# Lecture notes: a nanobody interface on wasp profilin

The target is profilin from the wasp genus Vespula.

Target sequence: MAMLVGQQPLSAVFKIVTLWVSKEELAKLVQGFAEQDILTSSGVTLAGNRYIYLSGTDRVIRAKLGKVGVHCMKTTQAVVVSLYEDPIQPQQAASVVEKLGDYLVSCGY

Starting nanobody, 115 residues numbered straight along the chain: EVQLVESGGGLVQAGESLRLSCAASGSLDGFLALGWYRQPPGKQREGVAAILSGDPLIYAESVKGRFAISKANAKNTVYLQMNSLRPEDTAVYYCKVLLKRRDYWGQGTQVTVSS

Structure prediction before any mutation:
Amino acid sequence: MAMLVGQQPLSAVFKIVTLWVSKEELAKLVQGFAEQDILTSSGVTLAGNRYIYLSGTDRVIRAKLGKVGVHCMKTTQAVVVSLYEDPIQPQQAASVVEKLGDYLVSCGY
Amino acid sequence: EVQLVESGGGLVQAGESLRLSCAASGSLDGFLALGWYRQPPGKQREGVAAILSGDPLIYAESVKGRFAISKANAKNTVYLQMNSLRPEDTAVYYCKVLLKRRDYWGQGTQVTVSS
Repeated sequence: MAMLVGQQPLSAVFKIVTLWVSKEELAKLVQGFAEQDILTSSGVTLAGNRYIYLSGTDRVIRAKLGKVGVHCMKTTQAVVVSLYEDPIQPQQAASVVEKLGDYLVSCGY
Repeated sequence: EVQLVESGGGLVQAGESLRLSCAASGSLDGFLALGWYRQPPGKQREGVAAILSGDPLIYAESVKGRFAISKANAKNTVYLQMNSLRPEDTAVYYCKVLLKRRDYWGQGTQVTVSS
């Protein structure tokens, strides 16, 4: 299962948008939370776009491609992904993704 | 700034139904998540149901098939229909809205289900 949270550039309102990631892309992303070498070597590929890996933990992955930043959070059964760009800062995207991810975890997702 | 007020809680017998309402003081346009948490006696608050932006619905496994979340946009109100209630559904139920990067919480409404 893939779930994406996107943001429109002209507003501070985050929206959930459907972005079709392949099973292979999702599998590599999920594996990358534990094995970051996969992502540092090949990048983070989402819907055919390859983002440059910046950093991560066992639950968080950050990447970028040009002006677009990516923040991913792993939950129990899902991955919440946010695409953002100016004027949204990385910390603001992280906060929204984590709040939504925490809600999903609280429901068992 | 949004204020949330829950109503519809009460004491019911097992197997009965209740409908909770959560009225918002302003527009919920732009929401990321709308829904319900509950806090059973002596336990941590847990998620019950949510409407996500774009209208996907999620439910905790323990309530799937028994509870239904919905909203009435014209009234800025979120509902939780709770059917086939069980004693373990006893809790304070809280409305929660994630809007404009902030969490808004209601004050809670008590639901007590007797056997």

Every structure and every binding outcome below is a computer estimate drawn from predicted interfaces; none has been measured in the lab.

## The tip of CDR3

**Trial 1** makes one edit, Arg101→Met. The template, meaning the best design so far, is here the starting nanobody. Its Arg101 sits in CDR3 and lies against Phe14 and Val96 of the target.

Next to the template, the Arg101→Met variant is predicted to bind the target worse, so the template stays as it is. The model no longer settles on a placement it trusts, which leaves no new contacts to read. Methionine is greasy enough to sit beside Phe14 and Val96, so the old contacts alone don't explain the result. The lost positive charge is one obvious difference, but nothing here shows that it matters.

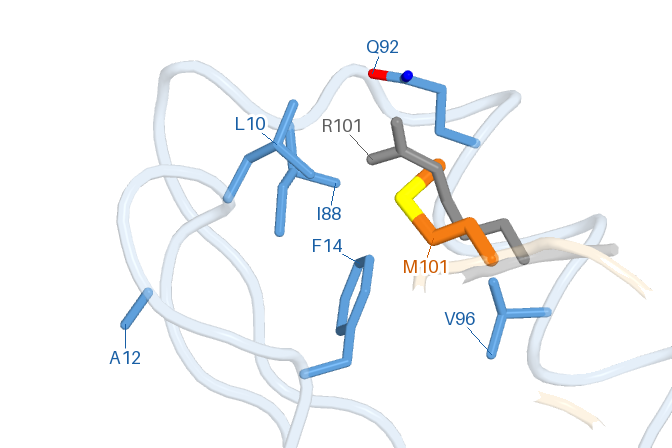
Arg101→Met in close-up, with the old side chain in gray, the new one in orange and target residues Phe14, Ile88, Gln92 and Val96 among those in blue. Each close-up shows one of several predicted models, with close polar atoms joined by dashes; some don't hold up in repeat predictions, and the text doesn't count them.

## CDR1 and CDR2 side by side

**Trial 2** makes four edits at once: Leu28→Ile and Leu32→Ile in CDR1, and Ser53→Ile and Pro56→Tyr in CDR2. In the template, Leu32 rests on the target's Phe14 and Lys15, and Ser53 on its Ile16. Leu28 and Pro56 have no steady contact.

The set Leu28→Ile, Leu32→Ile, Ser53→Ile and Pro56→Tyr appears to improve binding to the target, by prediction, and all four edits carry forward into a new template. Ile32 now sits against Val96 and Leu100, Ile53 keeps Ile16, and Tyr56 reaches Phe14 and Ile16. The unedited Leu52 also picks up Leu104. A likely reason is that more greasy and aromatic surface now meets a greasy patch of the target. The trial can't say which edit earns the gain, though Ile28 still touches nothing steadily.

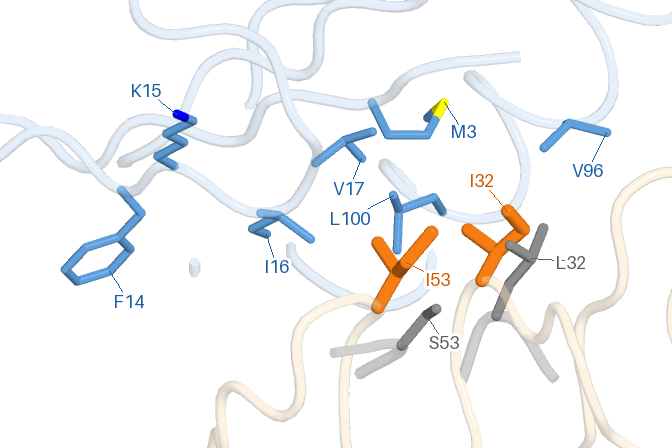
Leu32→Ile and Ser53→Ile in close-up, with target residues Met3, Phe14, Ile16, Val96 and Leu100 among those drawn.

**Trial 3** also makes four edits: Ala33→Gly in CDR1, with Leu52→Phe, Ile53→Val and Tyr56→Arg in CDR2. In the template, Ala33 touches the target's Tyr103, Leu52 touches Ile16 and Leu104, Ile53 touches Ile16, and Tyr56 touches Phe14 and Ile16.

Summary for Ala33→Gly, Leu52→Phe, Ile53→Val and Tyr56→Arg: a large predicted setback. The template is unchanged. The model finds no placement it trusts, so all four sets of contacts are in doubt. Two of the edits trim greasy side chains and one swaps an aromatic ring for a charge, which may weaken the grip on this patch. The four can't be separated here.

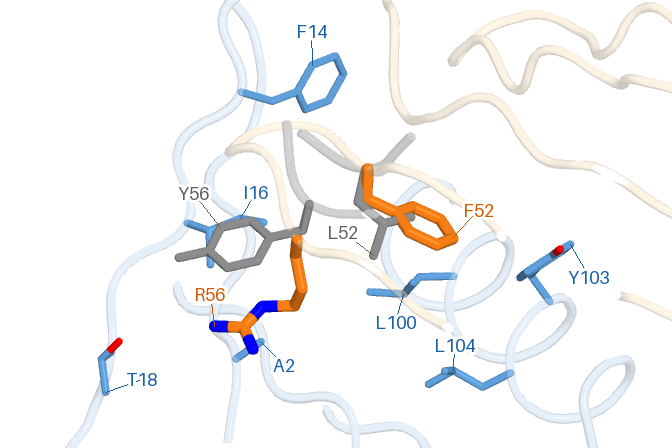
Leu52→Phe and Tyr56→Arg in close-up, with target residues Phe14, Ile16, Leu100, Tyr103 and Leu104 among those drawn.

## The acid of CDR3 and the floor of CDR1

**Trial 4** makes the edit Asp103→Tyr. Asp103 lies near the end of CDR3, where its negative charge forms a salt bridge with Lys99, a positively charged residue on a target helix.

If I had to sum up Asp103→Tyr in a word, it'd be worse, and by a wide predicted margin. The template keeps Asp103. No trustworthy placement comes back for the variant. The plain inference is that tyrosine, being uncharged, can't replace the salt bridge to Lys99.

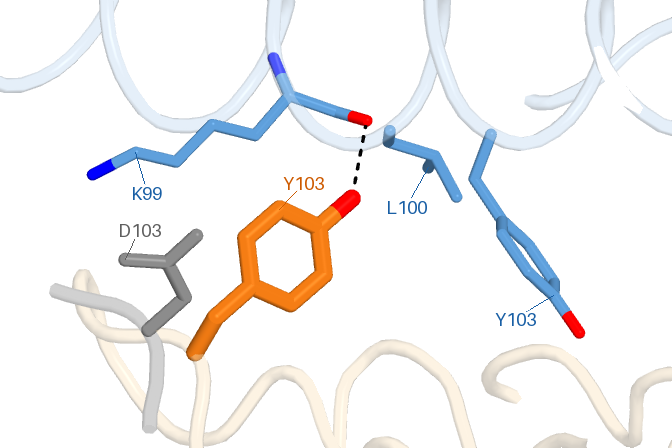
Asp103→Tyr in close-up, with target residues Lys99, Leu100 and Tyr103 drawn.

**Trial 5** moves to CDR1 with Leu34→Tyr. Leu34 has only a slight contact with the target's Tyr103.

Next to the template, the Leu34→Tyr variant is predicted to bind the target far worse, and the template stays put. The whole predicted pose shifts, and Tyr34 itself finds no steady partner. Other binder residues do gain contacts: Tyr37 hydrogen-bonds to Ser106, Leu52 meets Met3, and Leu98 moves from Leu100 to Tyr103. These gains don't explain the drop. Perhaps the larger side chain simply doesn't fit where leucine does.

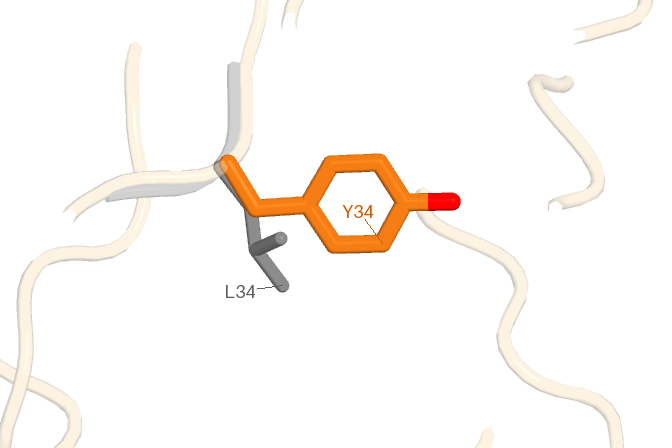
Leu34→Tyr in close-up, with the old binder laid onto the new pose and no target residue close enough to be drawn.

**Trial 6** returns to the acid with Asp103→Thr. The template is the same, so Asp103 still pairs with the target's Lys99.

Asp103→Thr appears to impair binding to the target, and the predicted loss is again large. The edit is not kept. The variant has no confident placement. Threonine is smaller than tyrosine and still polar, but it too is uncharged, so the missing salt bridge remains the simplest reading.

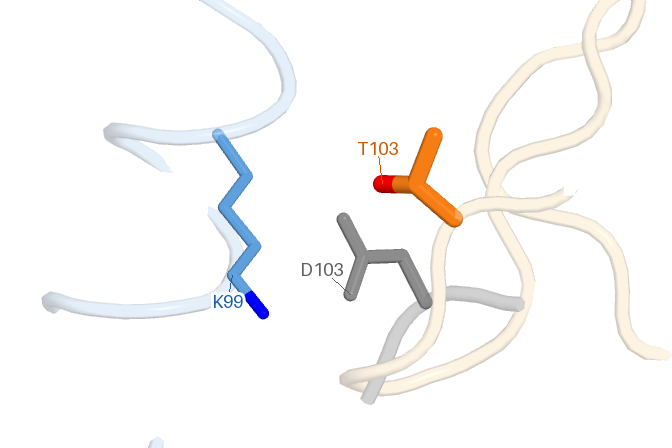
Asp103→Thr in close-up, with target residue Lys99 drawn.

**Trial 7** tries a greasy side chain at the same place, Asp103→Leu, again giving up the salt bridge to Lys99.

Summary for Asp103→Leu: a predicted setback, though not among the large ones. The template still holds Asp103. This time there is a pose to inspect, and it has shifted. Leu103 leans on the target's Tyr103 instead of Lys99. Among the binder's framework residues, Gly35 gains a backbone hydrogen bond to Tyr103, Tyr37 trades Tyr103 for Cys107, and the Arg45 side chain bonds to the backbone of Ser106. In exchange, the backbone bonds from Trp36 to Tyr103 and from Gly47 to Ser106 are lost. Leucine finds a greasy neighbor, but that probably doesn't repay the lost charge pair.

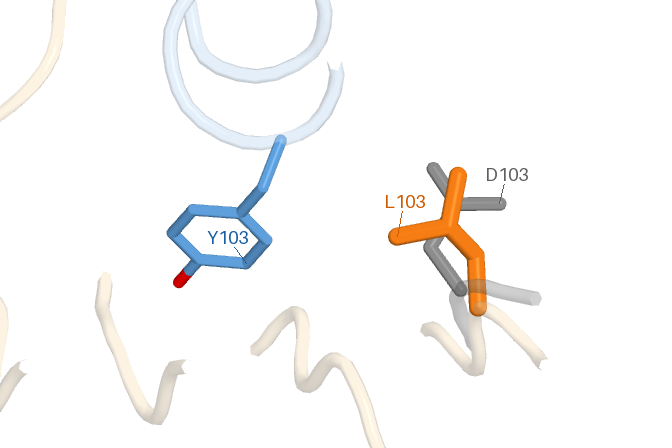
Asp103→Leu in close-up, with the old binder laid onto the new pose and target residue Tyr103 drawn.

**Trial 8** makes four edits across all three loops: Leu34→Gln in CDR1, Ala50→Ser and Ile58→Tyr in CDR2, and Asp103→Val in CDR3. In the template, Leu34 grazes the target's Tyr103, Ala50 lies against Tyr103, Ile58 covers Cys107 and Tyr109, and Asp103 pairs with Lys99.

If I had to sum up Leu34→Gln, Ala50→Ser, Ile58→Tyr and Asp103→Val in a word, it'd be worse, with a large predicted drop. None of the four is kept, and no reliable pose remains. Valine, like the other uncharged residues tried at 103, can't pair with Lys99, so that edit is a plausible contributor. The trial can't divide the blame among the four.

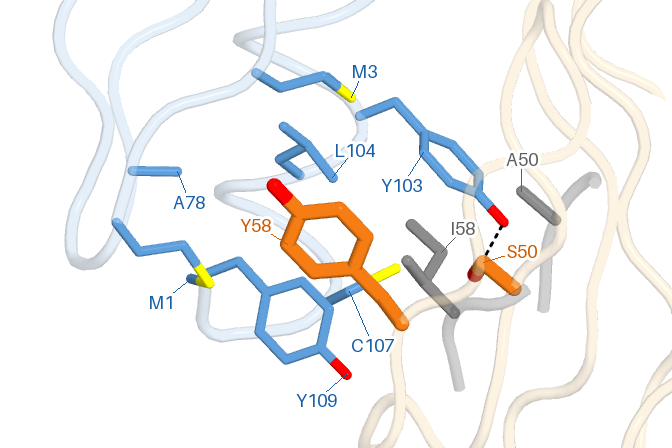
Ile58→Tyr and Ala50→Ser in close-up, with target residues Tyr103, Leu104, Cys107 and Tyr109 among those drawn.

## The center of CDR2

**Trial 9** makes the edit Leu52→Lys. Leu52 sits in CDR2 against two greasy target residues, Ile16 and Leu104.

Next to the template, the Leu52→Lys variant is predicted to bind the target far worse, so leucine stays. The model has no confident placement to offer. A positive charge is a poor match for Ile16 and Leu104, which is the likely reason.

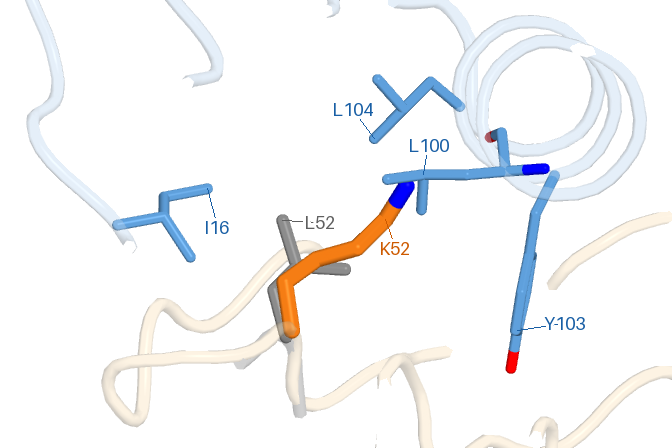
Leu52→Lys in close-up, with the variant laid onto the earlier design's pose and target residues Ile16, Leu100, Tyr103 and Leu104 drawn.

## CDR3 from base to tip

**Trial 10** makes the edit Lys96→Arg at the start of CDR3. Lys96 lies against the ring of the target's Tyr103.

Lys96→Arg appears to improve binding to the target, by prediction, and Arg96 enters the template. The new side chain keeps the contact with Tyr103, while the unedited Ile58 gains one with Leu104. The charge is the same, so the difference may lie in arginine's larger, flatter end group, which suits an aromatic ring.

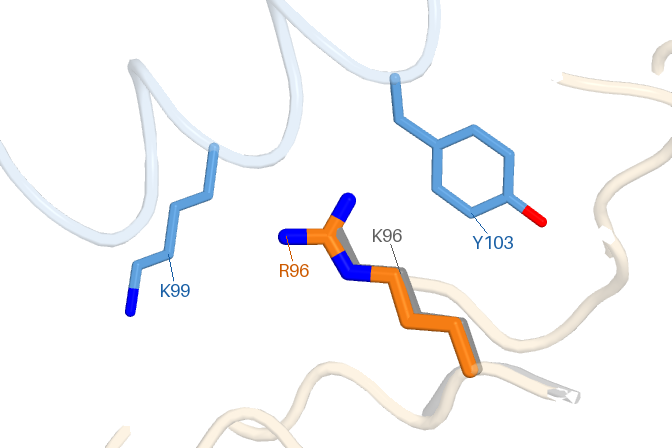
Lys96→Arg in close-up, with target residues Lys99 and Tyr103 drawn.

**Trial 11** makes the edit Asp103→Arg on this new template, where Asp103 still forms its salt bridge with the target's Lys99.

Summary for Asp103→Arg: a large predicted setback. Asp103 stays. The pose is no longer trustworthy. Here the edit does more than remove a charge pair, since it sets a positive side chain near a positive lysine, and the two should repel.

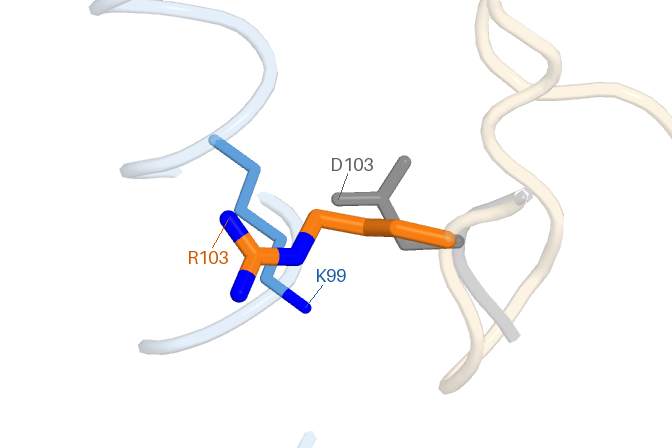
Asp103→Arg in close-up, with the variant laid onto the earlier design's pose and target residue Lys99 drawn.

**Trial 12** goes back to the residue of the first trial with Arg101→Leu. In the current template, Arg101 only brushes the target's Pro87, Ile88 and Gln92.

If I had to sum up Arg101→Leu in a word, it'd be neutral, as far as the prediction can tell. The template keeps arginine. Leu101 sits more firmly on Ile88 and Gln92, yet the predicted binding hardly moves. A positive charge therefore doesn't seem essential at 101 in this template, and the poor showing of methionine on the starting design remains unexplained.

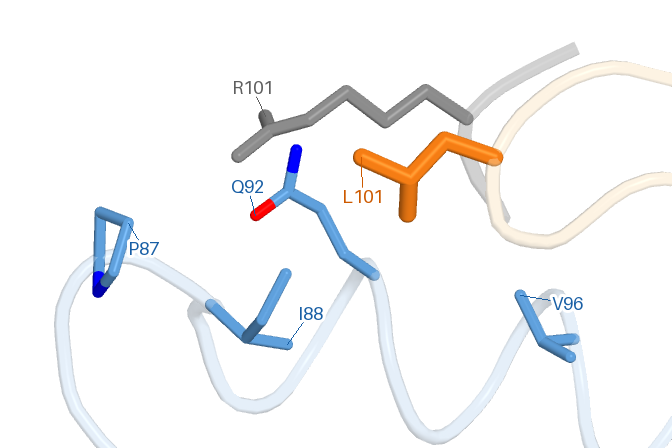
Arg101→Leu in close-up, with target residues Pro87, Ile88, Gln92 and Val96 drawn.

## The far edge of CDR2 and the CDR3 tip

**Trial 13** makes the edit Tyr59→His. Tyr59 is at the edge of CDR2, with only light contact to the target's Cys107 and Tyr109.

Next to the template, the Tyr59→His variant is predicted to bind the target equally well, and the template keeps tyrosine. His59 forms a hydrogen bond to Tyr109 through its backbone, and the neighboring Ala60 now touches Cys107. These small gains bring no visible benefit, perhaps because the side chain at 59 does little in either version.

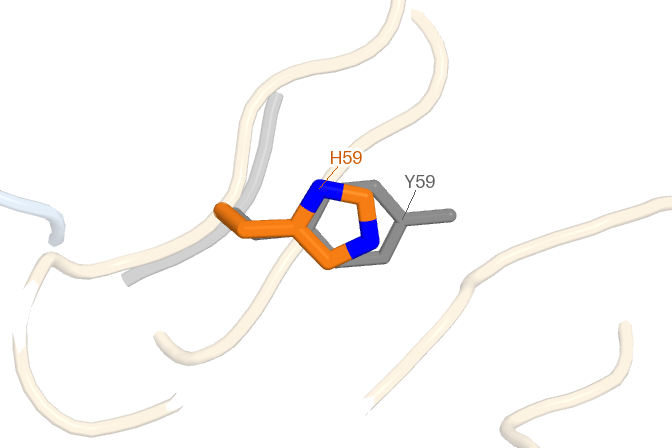
Tyr59→His in close-up, with no target residue close enough to be drawn.

**Trial 14** makes the edit Lys100→Ile. Lys100 sits in CDR3 and only grazes the target's Met1 and Val96.

Lys100→Ile appears to improve binding to the target, by prediction, and Ile100 joins the template. It rests squarely on Met1, and the nearby Leu98 gains Val96. Since Met1 and Val96 are both greasy, a greasy side chain is probably a better match than a charged one.

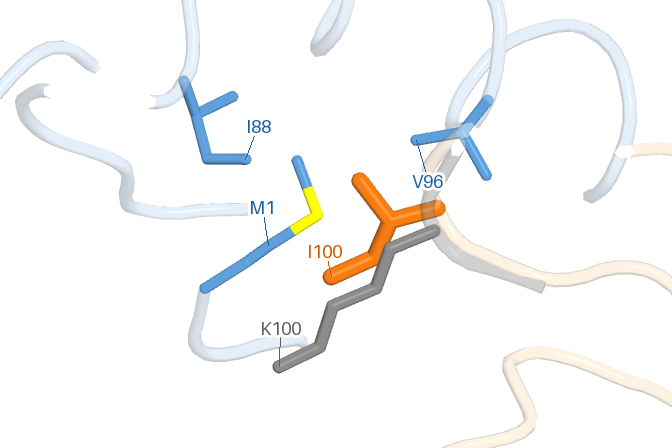
Lys100→Ile in close-up, with target residues Met1, Ile88 and Val96 drawn.

## Leu52 and Ile32

**Trial 15** makes the edit Leu52→Asn. In the updated template, Leu52 rests on the target's Leu104.

Summary for Leu52→Asn: a large predicted setback, and leucine stays. No reliable pose is found. Asparagine is uncharged, unlike the lysine tried earlier, but it is polar and shorter than lysine, and it likely makes a poor partner for Leu104.

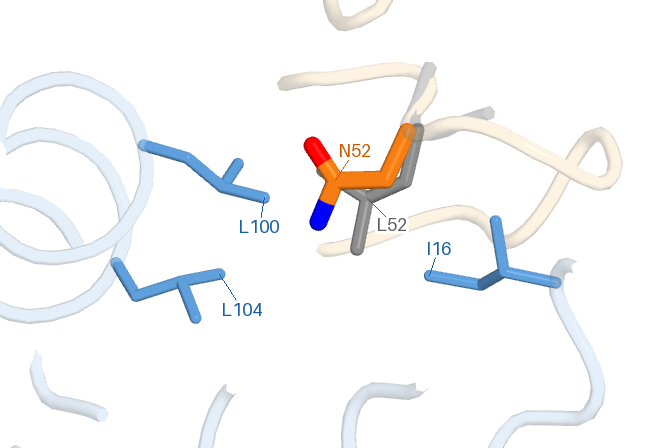
Leu52→Asn in close-up, with the variant laid onto the earlier design's pose and target residues Ile16, Leu100 and Leu104 drawn.

**Trial 16** makes the edit Ile32→Leu, which restores the starting residue at this CDR1 position. Ile32 touches the target's Met3, Val96 and Leu100.

If I had to sum up Ile32→Leu in a word, it'd be worse, by a large predicted margin. The template keeps isoleucine. Leu32 only skims Val96 and Leu100. Elsewhere, Gly47 loses one of its backbone hydrogen bonds to Ser106, and Leu98 loses Val96. The two side chains are equally greasy and contain the same atoms, so their different shape is the likely cause. The result also hints that Leu32→Ile helped in the second trial, though the template has changed since then.

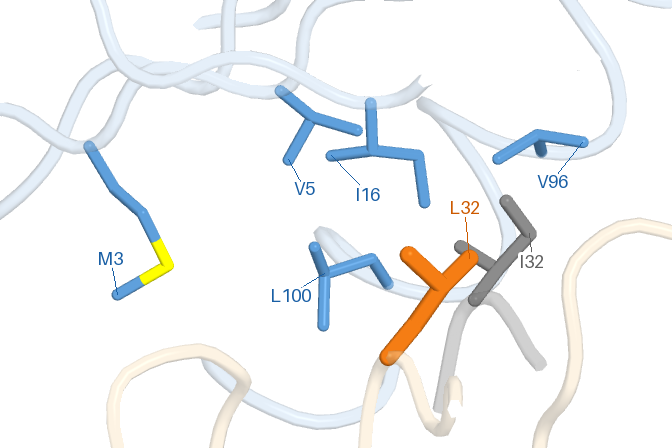
Ile32→Leu in close-up, with target residues Met3, Ile16, Val96 and Leu100 among those drawn.

**Trial 17** makes the edit Leu52→Phe, this time alone. Leu52 still rests on the target's Leu104.

Next to the template, the Leu52→Phe variant is predicted to bind the target worse, and leucine stays. Phe52 actually touches more of the target: Leu100, Tyr103 and Leu104. Tyr59 also gains a backbone hydrogen bond to Tyr109. But Ile32 loses Met3, Arg96 loses Tyr103, and Leu98 loses Val96. The larger ring may win its own contacts at its neighbors' expense.

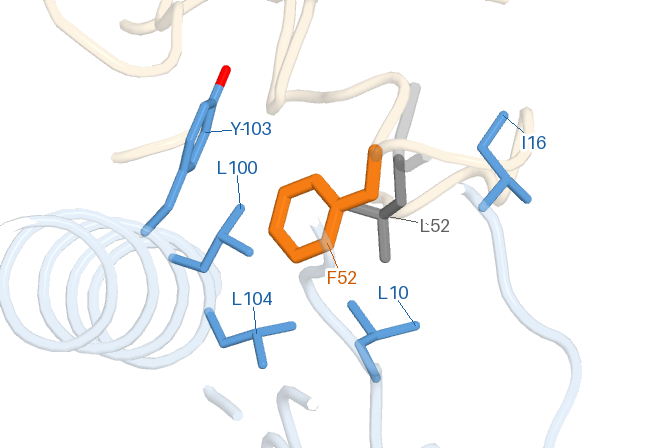
Leu52→Phe in close-up, with target residues Ile16, Leu100, Tyr103 and Leu104 among those drawn.

**Trial 18** makes the edit Leu52→Tyr, from the same contact with the target's Leu104.

Leu52→Tyr appears to impair binding to the target, with a large predicted loss, so leucine stays here too. The model gives no placement it trusts. Tyrosine has the bulk of phenylalanine plus a polar hydroxyl, and both may count against it beside Leu104.

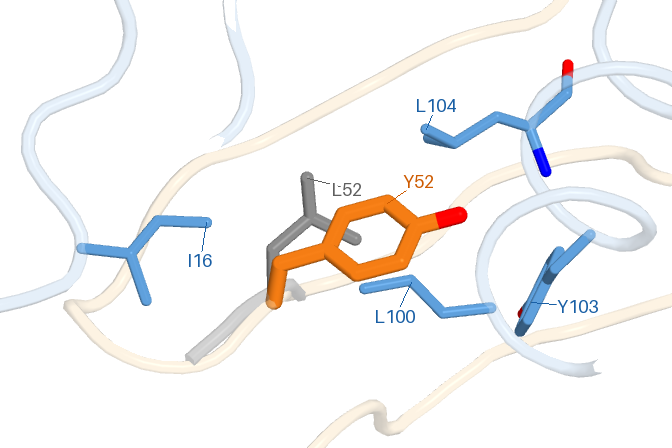
Leu52→Tyr in close-up, with the variant laid onto the earlier design's pose and target residues Ile16, Leu100, Tyr103 and Leu104 drawn.

## The finished interface

The best design overall is the template that emerges from trial 14. It carries Leu28→Ile, Leu32→Ile, Ser53→Ile, Pro56→Tyr, Lys96→Arg and Lys100→Ile, and it is predicted to bind far better than the starting nanobody.

Final design: EVQLVESGGGLVQAGESLRLSCAASGSIDGFIALGWYRQPPGKQREGVAAILIGDYLIYAESVKGRFAISKANAKNTVYLQMNSLRPEDTAVYYCRVLLIRRDYWGQGTQVTVSS

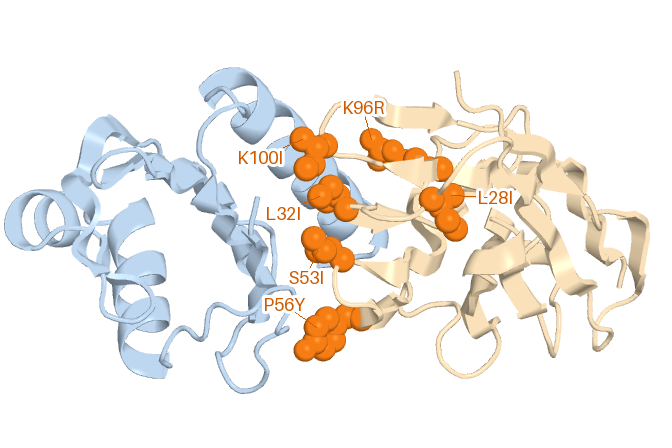
The whole final complex, with the target in pale blue, the binder in pale orange and the side chains that differ from the start as orange spheres.

## What this target wants from a binder

The predictions favor a greasy center with one well-placed negative charge. At binder position 52, leucine against the target's Leu104 outperforms lysine, asparagine, phenylalanine and tyrosine, so both polarity and aromatic bulk are best avoided there. At 32, isoleucine is favored over leucine beside Met3, Val96 and Leu100, which shows that shape can matter as much as greasiness.

Position 103 calls for aspartate, facing the target's Lys99. Every single replacement is predicted to be worse, whether aromatic, polar, greasy or positively charged. Near Tyr103 of the target, arginine is favored over lysine at 96. Near Met1, isoleucine is favored over lysine at 100.

Some lessons stay tentative. Ile53 and Tyr56 arrive in a successful group and cover Ile16 and Phe14, but neither is tested alone. Ala33, Ala50 and Ile58 change only within groups that fail, so keeping them is caution, not proof. Leu34 does poorly as tyrosine, which argues against bulk there. Positions 59 and 101 look more tolerant, although methionine at 101 is predicted to be worse in the starting design.

Finally, the framework contributes through its backbone: Trp36 and Ala49 hydrogen-bond to Tyr103, and Gly47 to Ser106. Edits nearby are best judged by whether they leave those bonds in place.